# Designing a minibinder against a Weissella cibaria glycosyltransferase

Target, glycosyltransferase from Weissella cibaria: MESDVMEFFINDVAVKRDSGGVYTVLESVYKSASANNGADSYTFLLGDVAFNDNHNVKVIKNVAMQKSYLRRIFFDWFSGAAIISKSKPDVYISMQNTAQIGLKKIPQFTYLHQPLPFQRTKKFSIFKKKERKMAFYQYVVGALIKGSLKFSNTKVIVQSQWLKNELVVRGLAKPNDIFVSFPKVKKISQIYQEQIVETEKVVFFFPSTAMVYKNHKVILEALSLLPKDIKRKIQIIFTLTESELINLTEIKSIPEEIVLTGRVNKQEVAEILSRSILIFPSYIETFGLPILEGKQIERPLIVADVPVLRESVSDYEDVQYFNPFDSRHLANIISDFVKNRTITRSVGFDEESGINTKLDNLLTLVKGEMSRHAKN

Starting binder: MKRYFDDSDIFKLEVAWGFAKAVFAVFGATEENRRALREEFARLDPAGNPRLAELLRRFRRFVDQ

Modelled complex:
């Protein structure tokens, strides 16, 4: 029993309160550590987030590192090994894509959730002013992430087989050192469908934040190609504000067919999704969780034809793929739904509880792998 | 706390220097970025390694311009 006690050092100093799903992963890890009644102890290196010390958790806050890529890179590539080694942890976990260089005898795991350096769909250009920051992240930060994986002997945790394959093909990690933690959905009791009456609008839904690679623009372009008689019959729902959509896409005025909800909660997502066709035009994703949500309640899907999203769709049959840069292709699919498809509402699940997806807890995975190796 | 350097440390410092150049070129040489680098490099001791001492001098000049 005492020989199985572990001391963890967990680094997620880059995460901010508004980091979305990445913050949710940190929260899950912290709650799991805090709820642990065993003798394991946890040190978290964090920035400005609301997590406190408790009986088995110590939180080290470094807001300066949170706000400075230079301090984080210097830590990861140079100074951090001595700092981490001083506490003599049994395992180091990086939750911020970059492994720690120089941990000679401390096993480490790196949670890699940044697909930008690894996806092959979009190459951002430093010569285009609007793309320059994305190009810096894709190539400069990307090279540092890749180098850290190659030179650290870290084990790597990813969310898709696609990203695992990219790491292997690029020679950045061995297959046995890469673990895929799939998002999971619980099978819900029986779903059934009610037909939507013909006079109602056909609803398309894209739940997403305002990032260029989420690709709201292709939907707007497709809309502009549709005949007026088709446009009258559709509604397209974004989870953006007016200012977010205007700033993201630089449109002059918002088309009447677009409905902007702003941020919505889990129950609101479930309600809208239950009566809509999911459009997911994003060309850079870690996994595409909305695809899993749509599958769980048996929705029609229109999905960008990129490898990670094909993996998320898997063997689900009610899907149409389109080239994410071909607005005519998307317009044709939308028109076909309006002309030729009976649109239904999915019922038989609890909309108020939301659509349930589950991510494996990183600590459980790491403990399992450490136990397998502790046979020595 | 200062530590002694080996050949792998020199490589890592060259990587950090290349990254700092890229940050300055893309985002500008803000005082926060300069302070961050000065503080991180102040902890380093060349420990009689003349190549490392020269690299640190060149890097400090770069940071301070």
């Amino acid at each position: 029993m005492e020989s199985d006690v572990m001391e963890f050092f967990i680094n997620d100093v880059a995460v901010k309160r508004d980091s979305g799903g990445v913050y949710t992963v940190l929260e899950s890890v912290y709650k799991s550590a805090s709820a642990n009644n065993g003798a394991d102890s946890y040190t978290f290196l964090l920035g400005d987030v609301a997590f406190n010390d408790n009986h088995n958790v110590k939180v080290i806050k470094n807001v300066a590192m949170q706000k400075s890529y230079l301090r984080r890179i210097f830590f990861d590539w140079f100074s951090g090994a001595a700092i981490i080694s001083k506490s003599k942890p049994d395992v180091y976990i990086s939750m911020q894509n970059t492994a720690q260089i120089g941990l000679k005898k401390i096993p480490q795991f790196t949670y890699l959730h940044q697909p930008l350096p690894f996806q092959r769909t979009k190459k951002f250009s430093i010569f285009k002013k609007k793309e320059r920051k994305m190009a810096f992240y894709q190539y400069v930060v990307g090279a540092l992430i890749k180098g850290s994986l190659k030179f650290s002997n870290t084990k790597v945790i990813v969310q898709s087989q696609w990203l695992k394959n990219e790491l292997v093909v690029r020679g950045l990690a061995k297959p046995n050192d890469i673990f895929v933690s799939f998002p999971k959905v619980k099978k819900i009791s029986q779903i059934y469908q009610e037909q939507i009456v013909e006079t109602e609008k056909v609803v398309f839904f894209f739940p997403s934040t305002a990032m260029v690679y989420k690709n709201h623009k292709v939907i707007l372009e497709a809309l502009s190609l549709l005949p007026k008689d088709i446009k009258r019959k559709i509604q397209i729902i974004f989870t953006l504000t007016e200012s977010e959509l205007i700033n993201l896409t630089e449109i002059k005025s918002i088309p009447e067919e677009i409905v902007l909800t702003g941020r919505v909660n889990k129950q609101e997502v479930a309600e809208i999704l239950s009566r809509s066709i999911l459009i997911f035009p994003s060309y850079i994703e870690t996994f595409g969780l909305p695809i899993l949500e749509g599958k769980q309640i048996e929705r029609p899907l229109i999905v960008a034809d990129v490898p990670v999203l094909r993996e998320s769709v898997s063997d689900y049959e009610d899907v149409q793929y389109f080239n994410p840069f071909d607005s005519r292709h998307l317009a044709n699919i939308i028109s076909d739904f309006v002309k030729n498809r009976t649109i239904t509402r999915s019922v038989g699940f609890d909309e108020e509880s939301g659509i349930n997806t589950k991510l494996d807890n990183l600590l459980t995975l790491v403990k399992g792998e450490m136990s397998r190796h502790a046979k020595n | 706390m200062k530590r002694y350097f080996d050949d792998s440390d020199i490589f890592k410092l060259e990587v950090a220097w290349g990254f700092a150049k890229a940050v300055f070129a893309v985002f500008g040489a803000t005082e926060e970025n300069r302070r961050a680098l000065r503080e991180e490099f102040a902890r380093l001791d060349p420990a009689g390694n003349p190549r490392l001492a020269e690299l640190l001098r060149r890097f400090r000049r770069f940071v301070d311009q």

All structures and effects on binding described here are computed predictions, not laboratory measurements.

## The hydrophobic cluster around target F136

Binder F19, on helix 1, sits against target L70, I73, F136, V140 and L144. Is F19I likely to strengthen binding?

No, it is predicted to weaken it, so the starting binder remains the parent, the best design so far. I19 has no reliable pose to inspect, but a smaller, branched side chain probably cannot fill the ring's space.

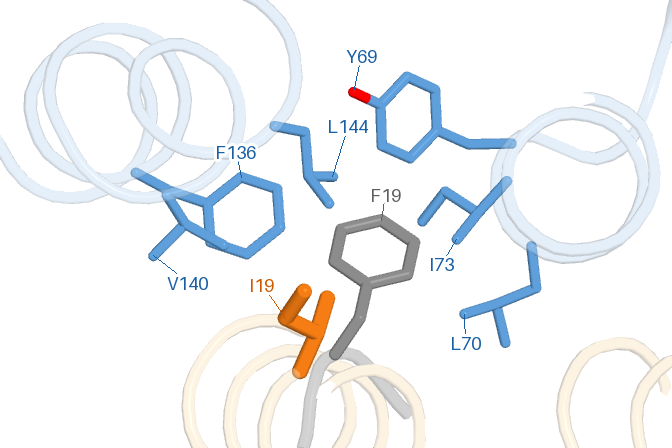
F19I near target Y69, L70, I73, F136, V140 and L144, with the old side chain gray, the new one orange and target residues blue. Throughout, dashed lines are the polar contacts of just the one model drawn; the discussion ignores those that don't recur across predictions.

## The surface from target L70 to F78

Binder R3, in the opening loop, makes no consistent target contact. True or false: relative to the parent, R3Y would favor binding.

True, by prediction, and this design becomes the parent. Y3 rests on target F78, while binder K12 gains a hydrogen bond to the backbone of target W77. Binder A16 and A22 also reach target F78 and F136, respectively. Anchoring the loop may help seat helix 1.

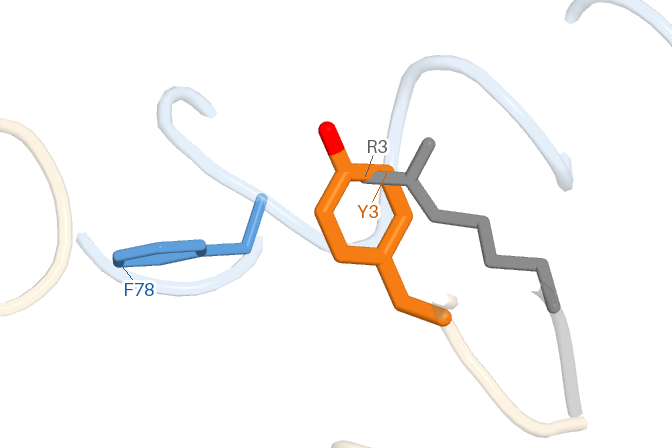
R3Y beside target F78.

On helix 2, binder A36 touches target R71, and binder F41 touches target F74. What's the binding verdict on A36I with F41L?

Favorable: predicted binding is much stronger, and both changes carry forward. I36 meets target L70 as well as R71, L41 retains target F74, and binder F11 picks up target F151. The pair plausibly improves the hydrophobic fit, though neither change can be credited alone.

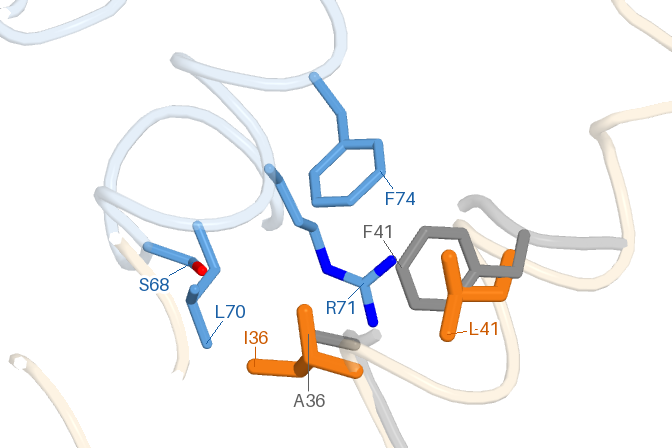
A36I and F41L with target S68, L70, R71 and F74.

Binder R43 only grazes target S79, and binder A47, in a loop, has no lasting contact. Is R43Q with A47G expected to enhance or reduce affinity?

It is expected to do neither, and the parent stays. Neither Q43 nor G47 steadily engages the target, so these positions probably contribute little here.

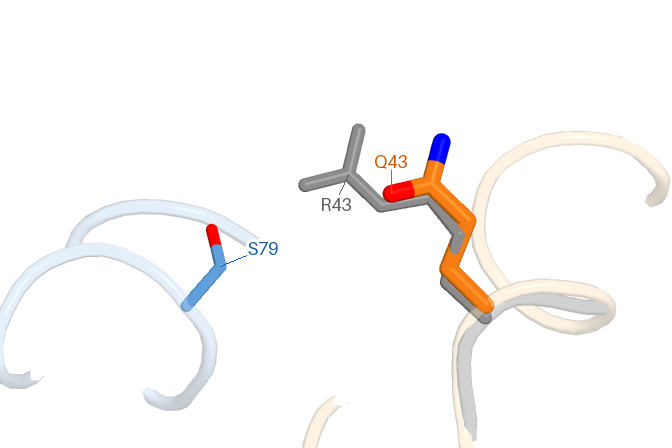
R43Q near target S79.

## The two helices and their flanking loops

Binder F19 now contacts target Y69, L70, I73, F136, V140 and L144. On helix 2, binder E40 lies against target R71 and F74 and forms a salt bridge with R71. Does F19M with E40K improve binding, or is it a liability?

The pair is a large predicted liability and is dropped. M19 loses target Y69 and L70, K40 puts a positive charge beside target R71, and binder F59 leaves target F74. Reduced packing and charge repulsion could both contribute.

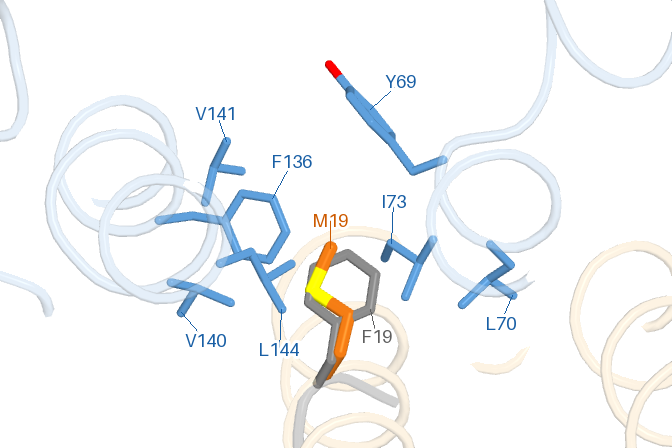
F19M among target Y69, L70, I73, F136, V140, V141 and L144.

Binder L13, on helix 1, just brushes target F78. Would L13Y tighten or loosen the grip on the target?

Loosen it, the prediction says, so L13 stays. Y13 does settle against target F78, and binder K12 gains target I101. These added contacts do not explain the result.

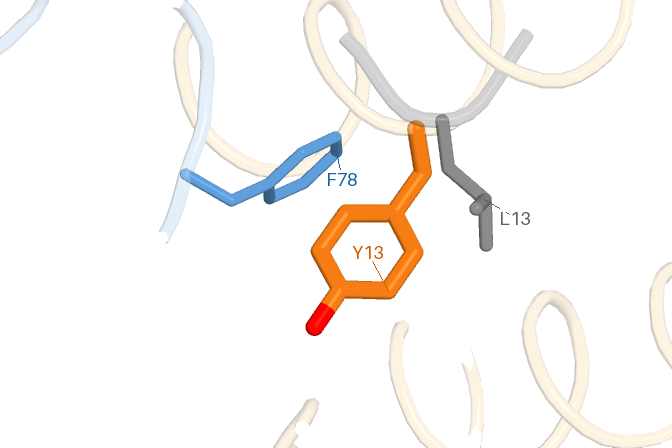
L13Y beside target F78.

Binder L13 skims target F78, while binder E40 pairs with target R71 and touches F74. Is L13A with E40N likely to strengthen binding?

No, predicted binding is far weaker, and the parent stands. A13 still skims target F78, but N40 keeps only target F74. Binder L41 loses target F74, while binder Y3 gains target S79. The lost salt bridge is a plausible cause, though L13A may share the blame.

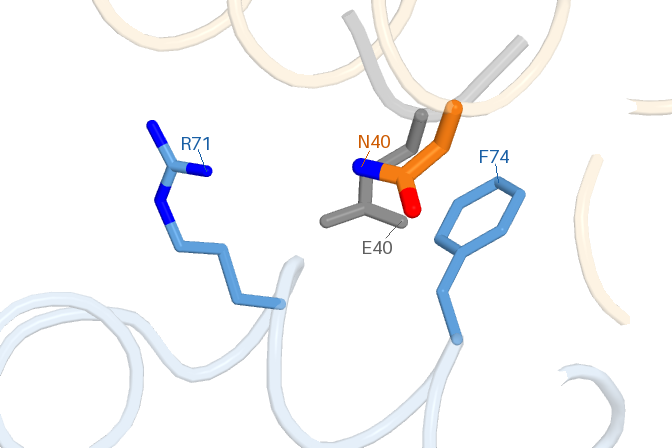
E40N with target R71 and F74.

Binder Y3 and F5 both lean on target F78 from the opening loop. True or false: Y3R with F5L would favor binding over the parent.

True: modelled binding improves, making this the new parent. Both new residues contact target F78, and R3 also hydrogen-bonds to its backbone. Binder L13 gains target F78, and binder L44 gains target F74. Arginine had no stable contact here in the starting binder, so its value seems to depend on its surroundings, perhaps including the smaller L5.

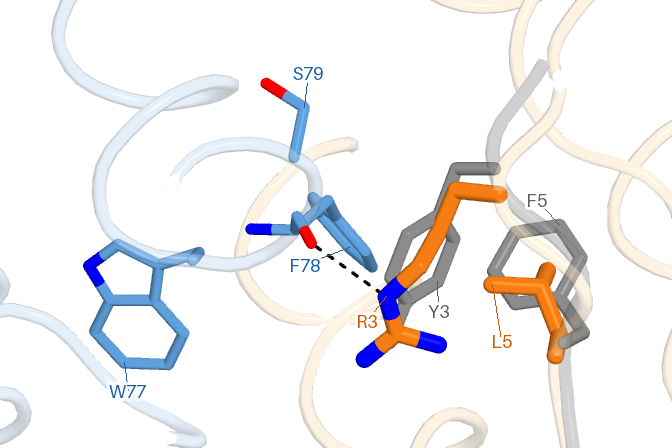
Y3R and F5L near target W77, F78 and S79.

Binder L41 touches target F74, and binder L44, in the loop after helix 2, touches target F74 and F78. What's the binding verdict on L41K with L44R?

Unfavorable: computed binding is much weaker, and both leucines stay. K41 has no steady contact, R44 hardly reaches either ring, and binder R3 and L5 let go of target F78. A new salt bridge from binder E32 to target R71 does not compensate. Charged side chains probably suit this aromatic patch poorly.

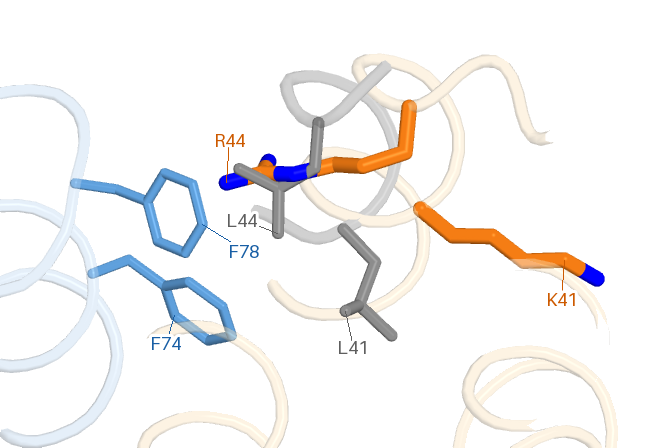
L41K and L44R with target F74 and F78.

## Around target R71 and along helix 1

Binder A22, on helix 1, faces target F136 and V140, while binder E40 contacts target R71 and F74. Is A22I with E40D expected to enhance or reduce affinity?

It is expected to reduce it sharply, and neither change is kept. I22 retains both neighbors, and D40 keeps the salt bridge and target F74 but no longer packs against R71. Binder F19 loses target Y69, and binder L37 and L41 lose target F74. Extra bulk on one helix and shorter reach on the other may disturb the fit.

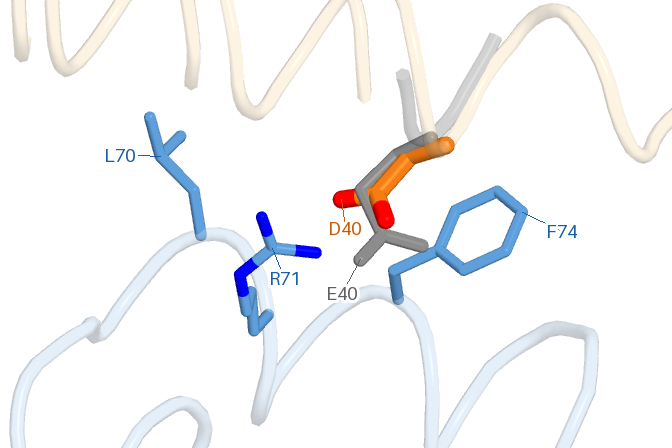
E40D with target L70, R71 and F74.

Binder E40 offers target R71 both charge and packing, and also touches target F74. Does E40D alone improve binding, or is it a liability?

It is a predicted liability, so E40 stays. D40 holds the salt bridge and target F74 but loses its packing against R71. Binder L37 and L41 leave target F74 as binder R43 reaches it, and binder L5 leaves target F78. Aspartate is one carbon shorter, so length appears to matter alongside charge. The milder loss suggests that A22I added its own cost in the previous design.

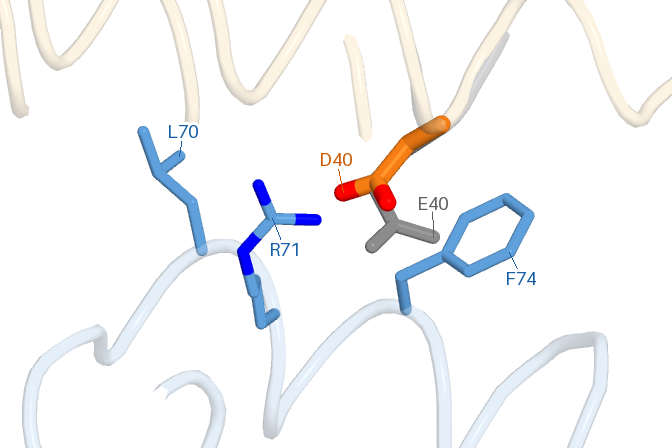
E40D beside target L70, R71 and F74.

Binder A22 sits against target F136 and V140, and binder E40 against target R71 and F74. Would A22F with E40M tighten or loosen the grip?

Loosen it greatly, by prediction, leaving the parent in place. F22 keeps the same neighbors, M40 retains only target F74, and binder F27 loses target K133. Binder R43 moves away from the like charge of target R71, but crowding at position 22, the missing salt bridge or both probably outweigh that relief.

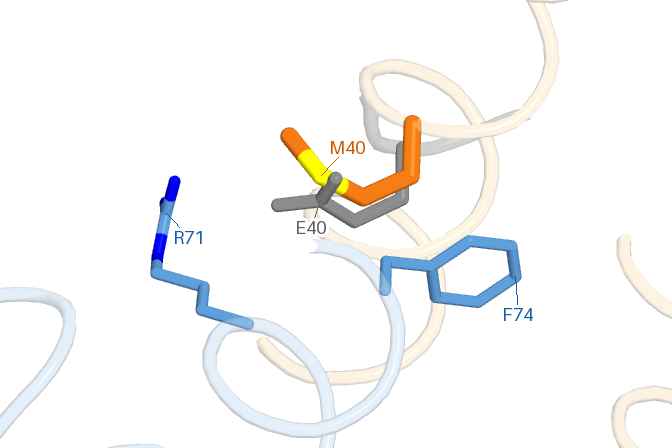
E40M with target R71 and F74.

## The aromatic patch at target F74, W77 and F78

Binder K12 lies along target W77, F78 and I101 and hydrogen-bonds to the W77 backbone. Is K12V likely to strengthen binding?

No, it is predicted to weaken it greatly, and K12 is retained. V12 still touches both rings but loses the hydrogen bond and target I101, while binder L44 loses target F74. Lysine's long chain and polar tip likely provide an anchor that valine cannot.

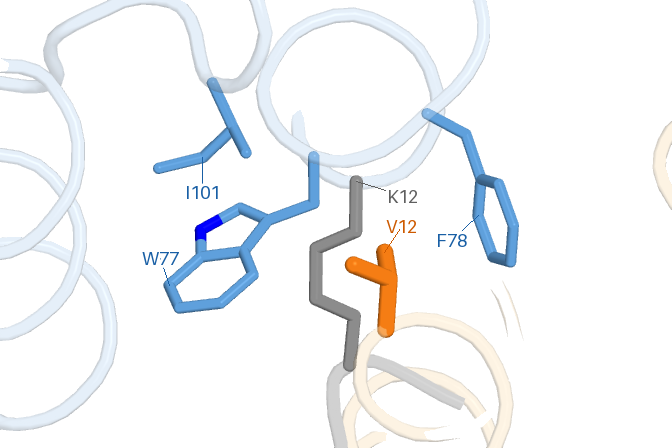
K12V with target W77, F78 and I101.

Binder A16, on helix 1, nestles against target F74 and F78, while binder E40 spans target R71 and F74. True or false: A16V with E40D would favor binding over the parent.

False; the pair is predicted to disfavor binding and is set aside. V16 trades target F74 for W77 and keeps F78, while D40 touches only target F74. Binder K12 loses its hydrogen bond, and binder V23 and I36 lose target L70. E40D alone fares similarly, so no clear cost can be assigned to A16V.

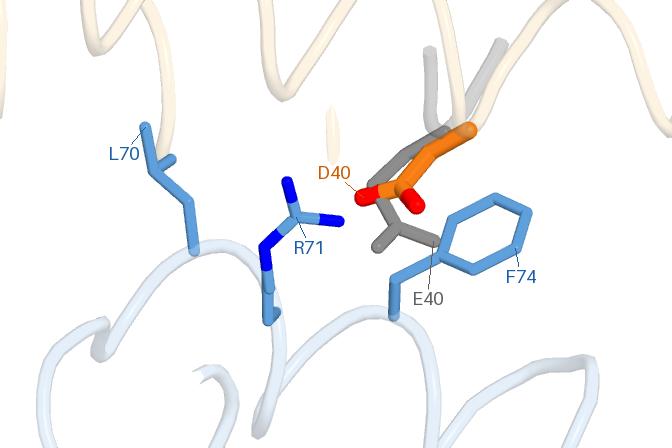
E40D near target L70, R71 and F74.

Binder K12 engages target W77, F78 and I101, and binder E40 engages target R71 and F74. What's the binding verdict on K12I with E40T?

Unfavorable: predicted binding is far weaker, and the parent is unchanged. The binder adopts a different pose, with I12 on target K146 and F151, and T40 on target I101 and F151. Removing both polar anchors may leave the original orientation poorly supported.

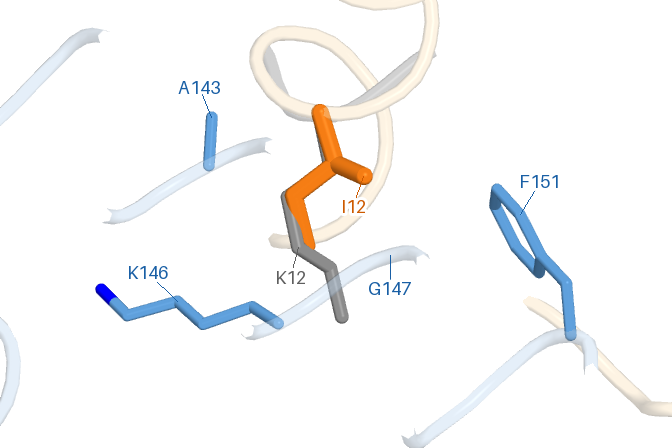
K12I, with the old binder laid onto the new pose, near target A143, K146, G147 and F151.

Binder L44 covers target F74 and F78. Is L44A expected to enhance or reduce affinity?

It is expected to reduce it, so L44 stays. A44 makes no consistent contact, and binder E40 loses its packing against target R71, although binder R3 gains target S79. Alanine is probably too short to reach the rings.

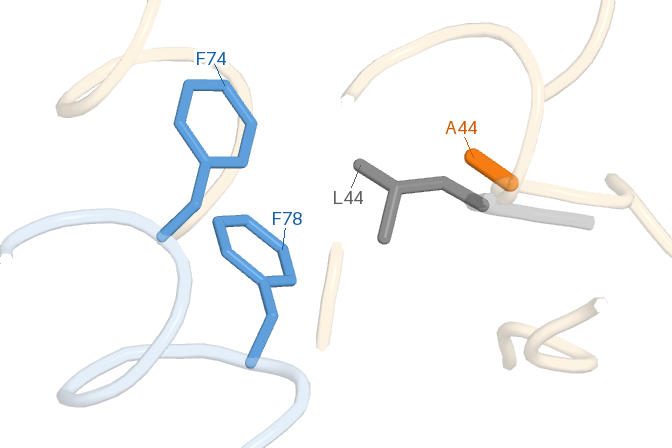
L44A with target F74 and F78.

## What this target wants from a binder

The best design carries F5L, A36I and F41L, with position 3 back to arginine. It has a confidently modelled interface and is predicted to bind far better than the start.

Best design: MKRYLDDSDIFKLEVAWGFAKAVFAVFGATEENRRILREELARLDPAGNPRLAELLRRFRRFVDQ

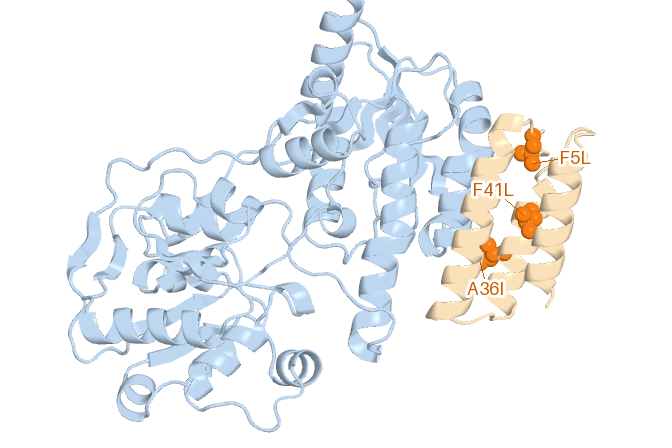
The whole complex, with the target pale blue, the binder pale orange and side chains that differ from the start as orange spheres.

The predictions favor a broad hydrophobic face with well-placed polar anchors. On helix 1, they favor a large aromatic residue at binder position 19, spanning the cluster from target L70 to L144, and probably a small one at 22. At 12 they favor lysine, which reaches the backbone of target W77.

On helix 2, they favor glutamate at binder position 40, with both the charge and the length to engage target R71. Aliphatic binder I36, L41 and L44 suit the surface formed by target L70, F74 and F78, and binder R3 with L5 is the preferred loop combination against target F78.

The predictions argue against shortening binder K12, F19, E40 or L44, and against tyrosine at 13. Paired changes also caution against positive charges at 40, 41 and 44, a neutral residue at 40, and bulk at 22.